Biochemist: The target is a DUF6810 domain-containing protein, possibly just one domain of it: MRTLQTTALAIFAIASLVACNSTTKTGVEQDGQFPRITANLEKFTIEDFLSLGFKMAKDYDVEGLTAAQSAIYGFWKPLGDESVDYEIRFYASHDDAIENGIYFADEVTGDNALLSDKDVTWKEGTRDRRTSGFTQNGGGGSLAPKYADYIIYANVIVLCQGRDKNQSIERCGAIITALK

The starting design is a 71-residue minibinder: MEIEVRVFEDKDGNLVVILIARTKKGRILEDVYKSNNWTLEDVKQVIKKNFDSFIEEAKELVEEEEEEEEQ

Structural biologist: All the structures and binding outcomes we discuss are computed, and none is measured.

Biochemist: S35, on the binder's third strand, hydrogen-bonds to the backbone of target M56. Might S35→Q make a weaker binder?

Structural biologist: Yes, it is predicted to be far weaker, with no reliable placement on the target. Glutamine is probably too long to make serine's close-range bond.

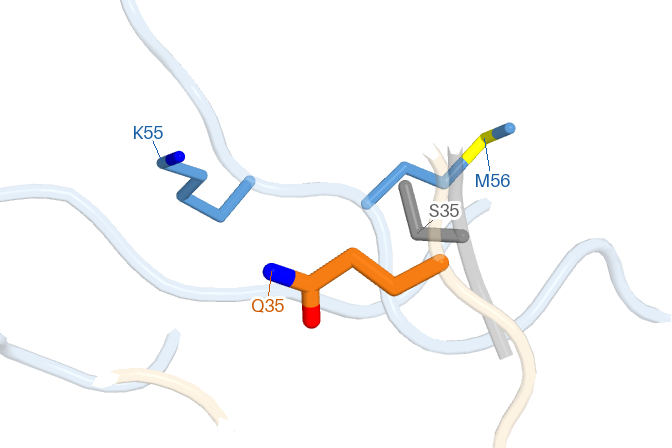
S35→Q beside target K55 and M56, with the old side chain gray, the new one orange and target residues blue. The close-ups each come from a single predicted structure, whose polar contacts are dashed; a bond that most other predictions lack is treated as absent in the text.

Biochemist: K49, on the binder's helix, lies against target F75, S83 and D85, bonding to the S83 backbone and forming a salt bridge with D85. What is your verdict on K49→W?

Structural biologist: Unfavourable; predicted binding falls sharply, and no convincing complex forms. Tryptophan gives up the positive charge and puts a rigid ring where a flexible chain seems to fit.

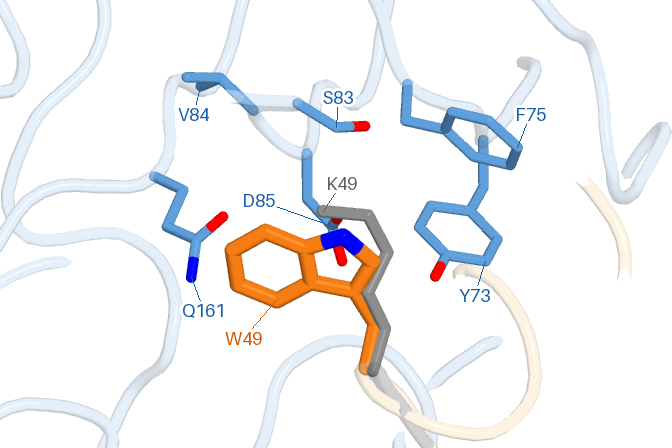
K49→W overlaid on the earlier design's pose, near target F75, S83 and D85.

Biochemist: Should K49→R, at that same lysine, be avoided?

Structural biologist: Not necessarily; it is predicted to be neutral. Arginine keeps the lysine's contacts, salt bridge included, which suggests that a long, positive side chain is what matters. It also reaches target V84 and hydrogen-bonds to Q161, to no evident benefit, so K49 stays.

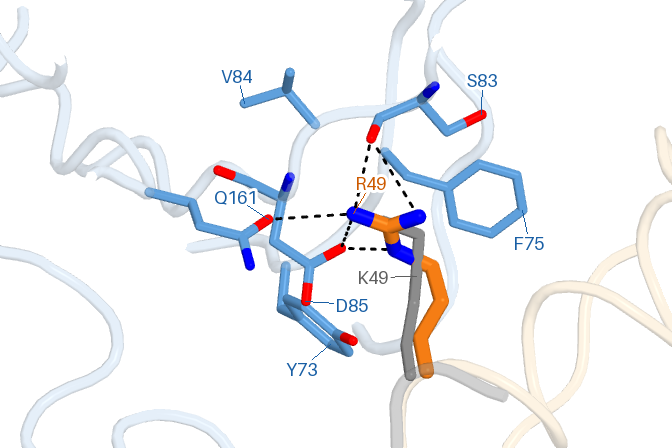
K49→R with target F75, S83, V84, D85 and Q161.

Biochemist: The backbone of binder loop residue N37 hydrogen-bonds to target K55, and helix residue E60 grazes target L143. Before I order N37→E with E60→D, does the pair hurt?

Structural biologist: Yes, modelled binding suffers. E37 only brushes target K55, without the hydrogen bond, and D60 makes no lasting contact. The lost bond may be responsible, but neither mutation is tested alone.

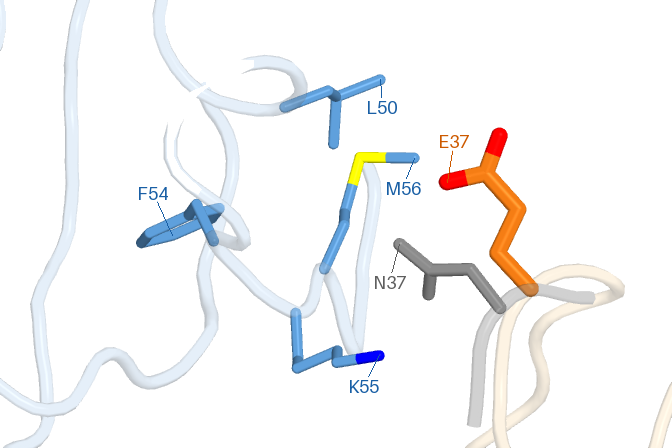
N37→E near target F54, K55 and M56.

Biochemist: N50, on the binder's helix, hydrogen-bonds to target Y73. Is N50→M neutral?

Structural biologist: No, it is predicted to be very detrimental, leaving no dependable binding arrangement. Methionine lacks the amide that pairs with the tyrosine's hydroxyl, and that link may help position the helix.

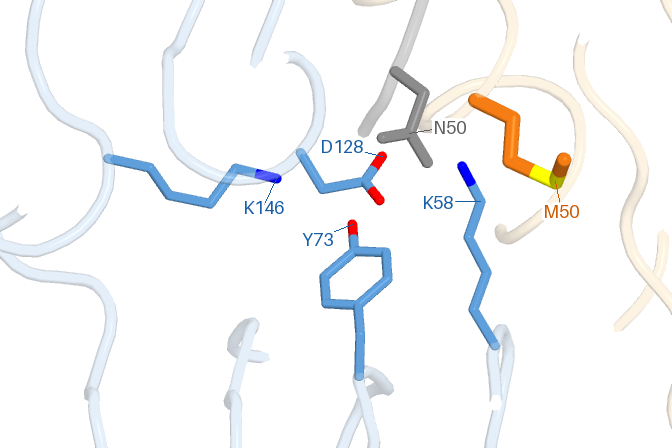
N50→M among target K58, Y73, D128 and K146.

Biochemist: Y33, on the binder's third strand, rests against target K58 and Y73 and hydrogen-bonds to D128. Does Y33→F reduce affinity?

Structural biologist: No, predicted affinity increases. The ring still meets target K58 and Y73, while the bond to D128 goes with the hydroxyl. Perhaps that bond does not repay the cost of stripping water from the hydroxyl. This mutant becomes the working design.

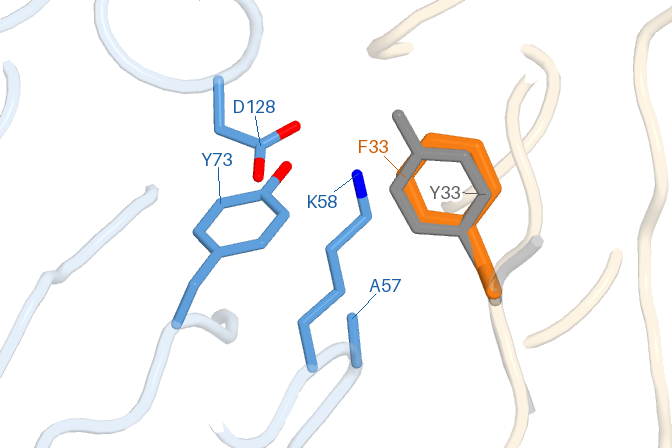
Y33→F with target K58, Y73 and D128.

Biochemist: Binder loop residue W38 contacts target K55 and A57 and bonds to the M56 backbone, while helix residue S53 sits against target T131. I wonder whether W38→F with S53→A weakens binding.

Structural biologist: It is predicted to strengthen it, in fact. F38 loses the hydrogen bond but nestles among target K55, M56, A57 and F75, while A53 just skims target S132. The smaller ring may fit this patch better, though I cannot separate the two effects. Both mutations join the working design.

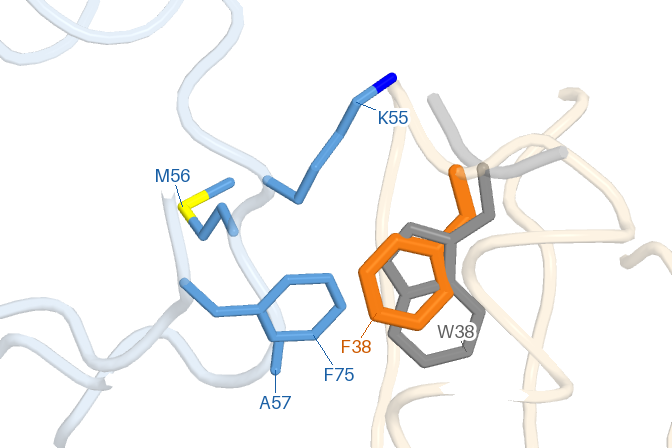
W38→F beside target K55, M56, A57 and F75.

Biochemist: With the binder's F38 now in that patch, how would you judge F38→L?

Structural biologist: Unfavourably; computed binding goes down. Leucine makes only glancing contact with target K55, M56 and F75, and binder N37 loses its backbone bond to K55. A new salt bridge from binder E60 to target R130 does not appear to compensate. In this setting, leucine seems to fill the patch less well.

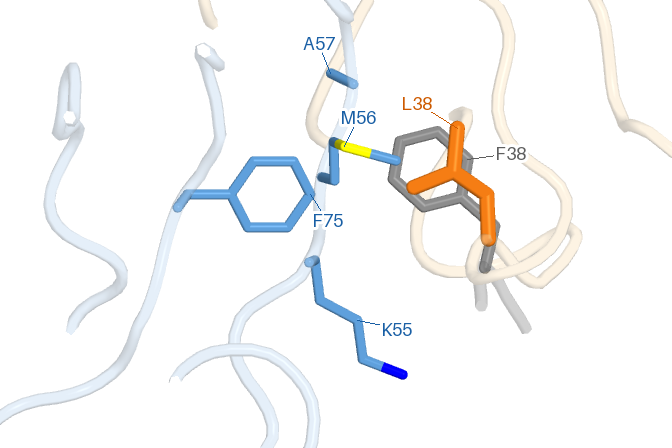
F38→L beside target K55, M56, A57 and F75.

Biochemist: A53, on the binder's helix, only skims target S132. Should I steer clear of A53→W?

Structural biologist: Yes, predicted binding drops. Tryptophan reaches target T131, S132 and S142, but binder F33 loses its contact with target Y73. The added bulk may shift the binder away from more valuable packing.

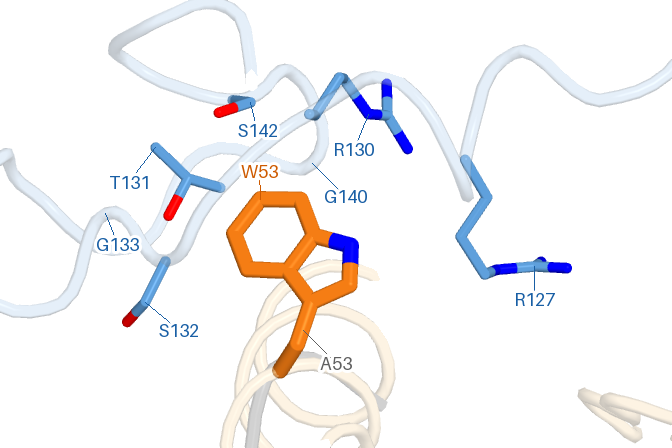
A53→W near target T131, S132 and S142.

Biochemist: D31, on the binder's third strand, forms salt bridges with target K58 and R127, close to the negative D128. Binder helix residue V46 touches target F75. Before D31→W with V46→I goes on the order sheet, does it harm binding?

Structural biologist: Yes, severely in the prediction, which finds no trustworthy complex. Tryptophan could crowd the charged cluster, or isoleucine could crowd target F75; this mutant cannot tell us which.

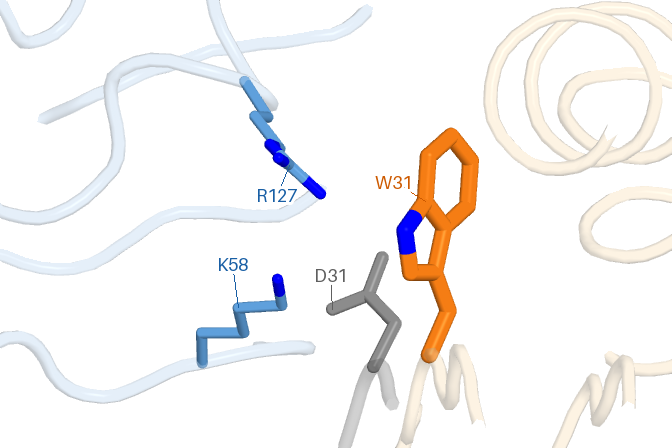
D31→W with target K58 and R127.

Biochemist: On the binder's helix, E56 has no stable contact in the working design, while E57 forms salt bridges with target R127 and R130. Is E56→A with E57→Q a neutral change?

Structural biologist: Yes, neutral as modelled. A56 brushes target L143, and Q57 hydrogen-bonds to target R127. The salt bridges appear dispensable, perhaps because a polar contact remains. The working design keeps both glutamates.

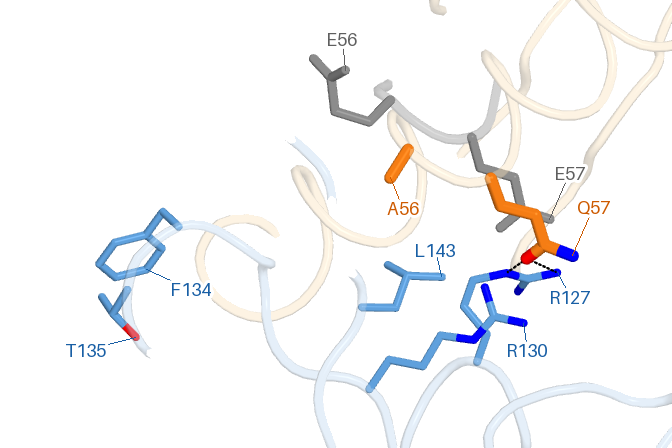
E57→Q and E56→A near target R127, R130 and L143.

Biochemist: Binder D31 still pairs with target K58 and R127, and K34, on the same strand, shares a backbone-to-backbone hydrogen bond with target A57. Does D31→Y with K34→W lower affinity?

Structural biologist: Yes, expected affinity falls steeply, and the binder has no well-defined place on the target. A backbone bond needs no particular side chain, so I suspect the ring at position 31, although W34 could also disturb the strand.

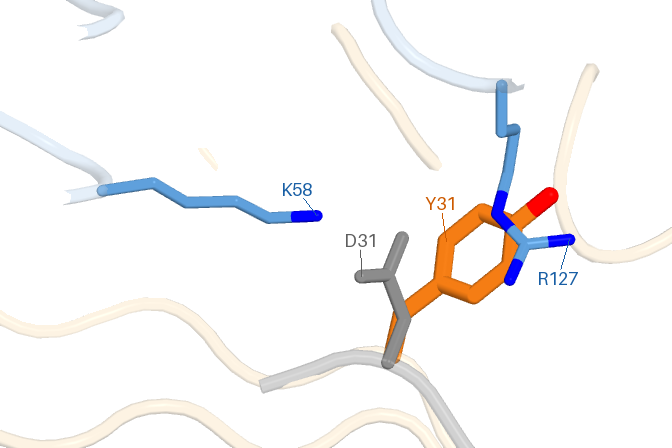
D31→Y superimposed on the earlier design's pose, with target K58 and R127.

Biochemist: Back to binder K49, which lies along target F75 and bonds to S83 and D85. Could you tell me whether K49→Y makes a weaker binder?

Structural biologist: It is predicted to make a far weaker one, with no credible docking. Tyrosine, like tryptophan, cannot form the salt bridge to target D85 that lysine and arginine share, which probably explains the pattern.

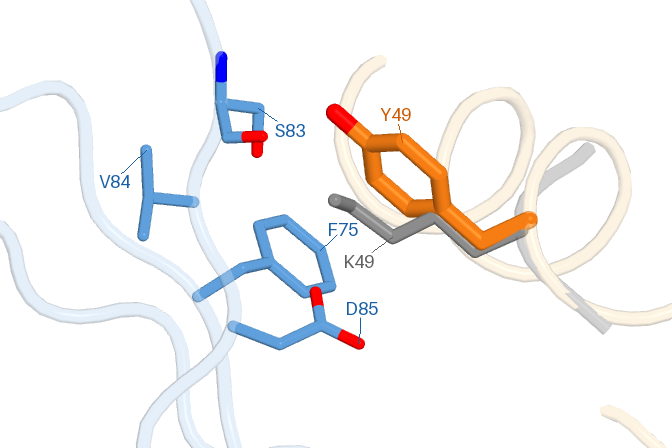
K49→Y laid over the earlier design's pose, near target F75, S83 and D85.

Biochemist: What verdict would you give F38→G, at the binder ring that meets target K55, M56, A57 and F75?

Structural biologist: Very unfavourable; predicted binding plunges, and no clear complex emerges. Glycine presumably leaves the patch empty and makes the loop floppier.

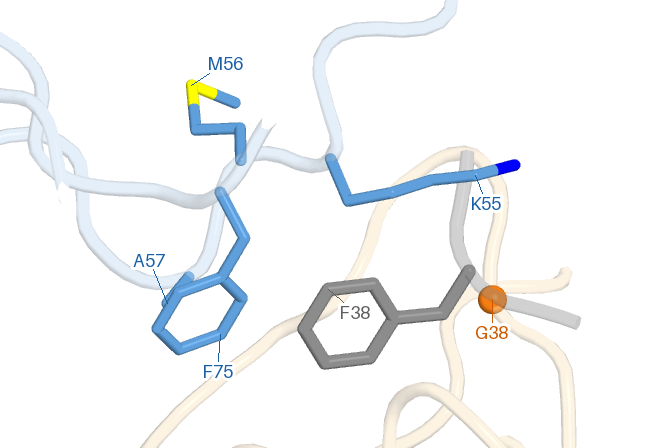
F38→G beside target K55, M56, A57 and F75.

Biochemist: Should D31→N be avoided? That is the binder aspartate bridging target K58 and R127, next to D128.

Structural biologist: No, it boosts predicted binding. N31 hydrogen-bonds to target K58 and D128 and rests against R127. Binder L29, A53 and E56 also gain contacts with target R127, T131 and G141, respectively. Asparagine keeps aspartate's size without its charge, likely turning repulsion from target D128 into a useful bond. The working design takes on N31.

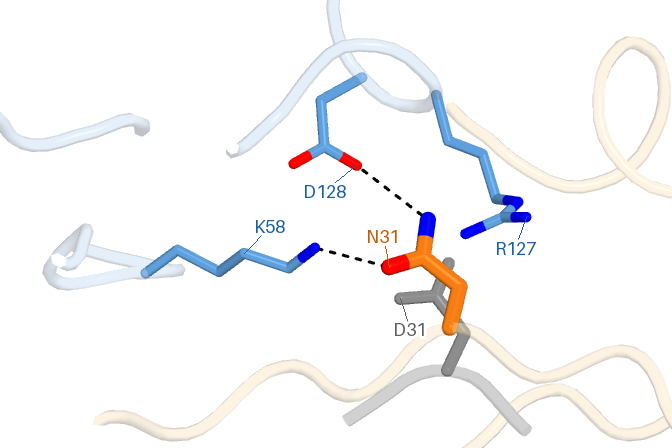
D31→N with target K58, R127 and D128.

Biochemist: E63, further along the binder's helix, has no persistent target contact. Before I order E63→R, would binding suffer?

Structural biologist: No, the prediction is essentially neutral. Arginine only grazes target G140, so the position is probably too peripheral for its charge to matter. E63 stays.

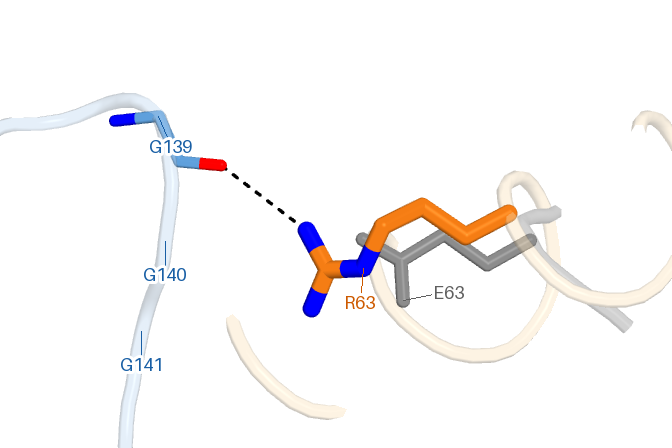
E63→R near target G139, G140 and G141.

Biochemist: Binder F38 still sits among target K55, M56, A57 and F75, and binder E60 brushes target L143. Is F38→L with E60→Q neutral?

Structural biologist: Yes, predicted binding is about level. L38 lies against target K55 and A57, and Q60 skims target S142 and L143. Binder V32 gains a backbone bond to target K58, while binder S35 and A53 gain packing with target A57 and R130. In exchange, binder L29 leaves target R127, and binder N37 loses bonds to target F54 and K55.

That readjustment may be why leucine is tolerated here but not earlier. The contacts do not reveal whether Q60 or the inherited N31 permits it. The working design is unchanged.

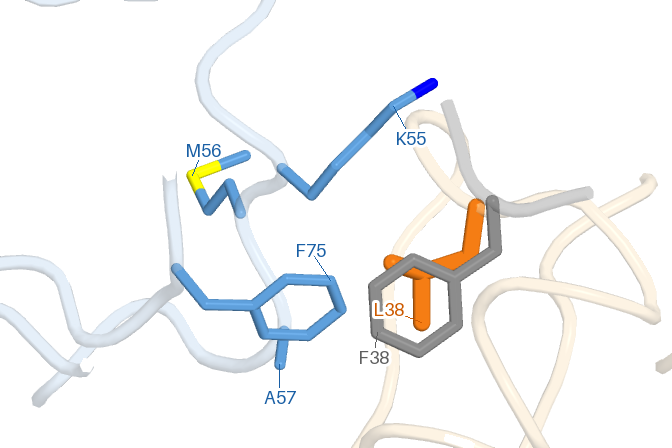
F38→L with target K55, M56, A57 and F75.

Biochemist: Which design comes out best overall?

Structural biologist: The one carrying D31→N, Y33→F, W38→F and S53→A. It is predicted to bind far better than the start, with a confidently modelled interface: MEIEVRVFEDKDGNLVVILIARTKKGRILENVFKSNNFTLEDVKQVIKKNFDAFIEEAKELVEEEEEEEEQ

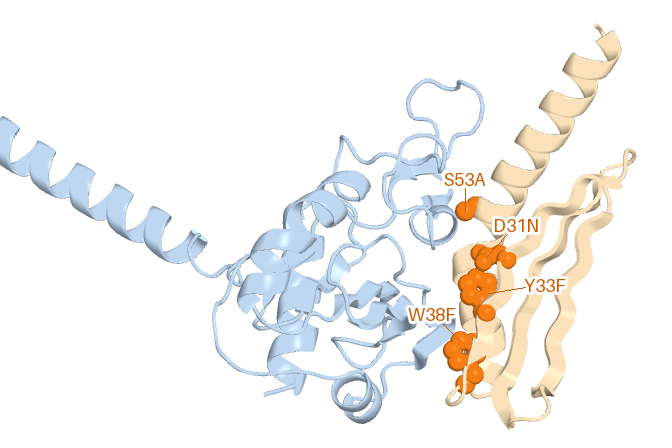
The final complex, with the target pale blue, the binder pale orange and side chains that differ from the start as orange spheres.

Biochemist: So what does this target want from a binder?

Structural biologist: Along the binder's strand, the predictions favour a small, neutral amide at 31 facing target K58, R127 and D128, phenylalanine at 33 against target K58 and Y73, and serine at 35 for the backbone of target M56. In the loop, they support keeping N37 and filling the patch between target K55 and F75 with a hydrophobic residue at 38. Phenylalanine is the safest choice there, with leucine tolerated in only one setting.

On the helix, they favour lysine or arginine at 49 for target D85, asparagine at 50 for target Y73, and something small at 53. Charge at 56, 57 and 63 seems to matter little. They argue against aromatic rings at 49, glutamine at 35, glycine at 38, methionine at 50 and tryptophan at 53. Large rings at 31 also look risky, though they appear only alongside other mutations.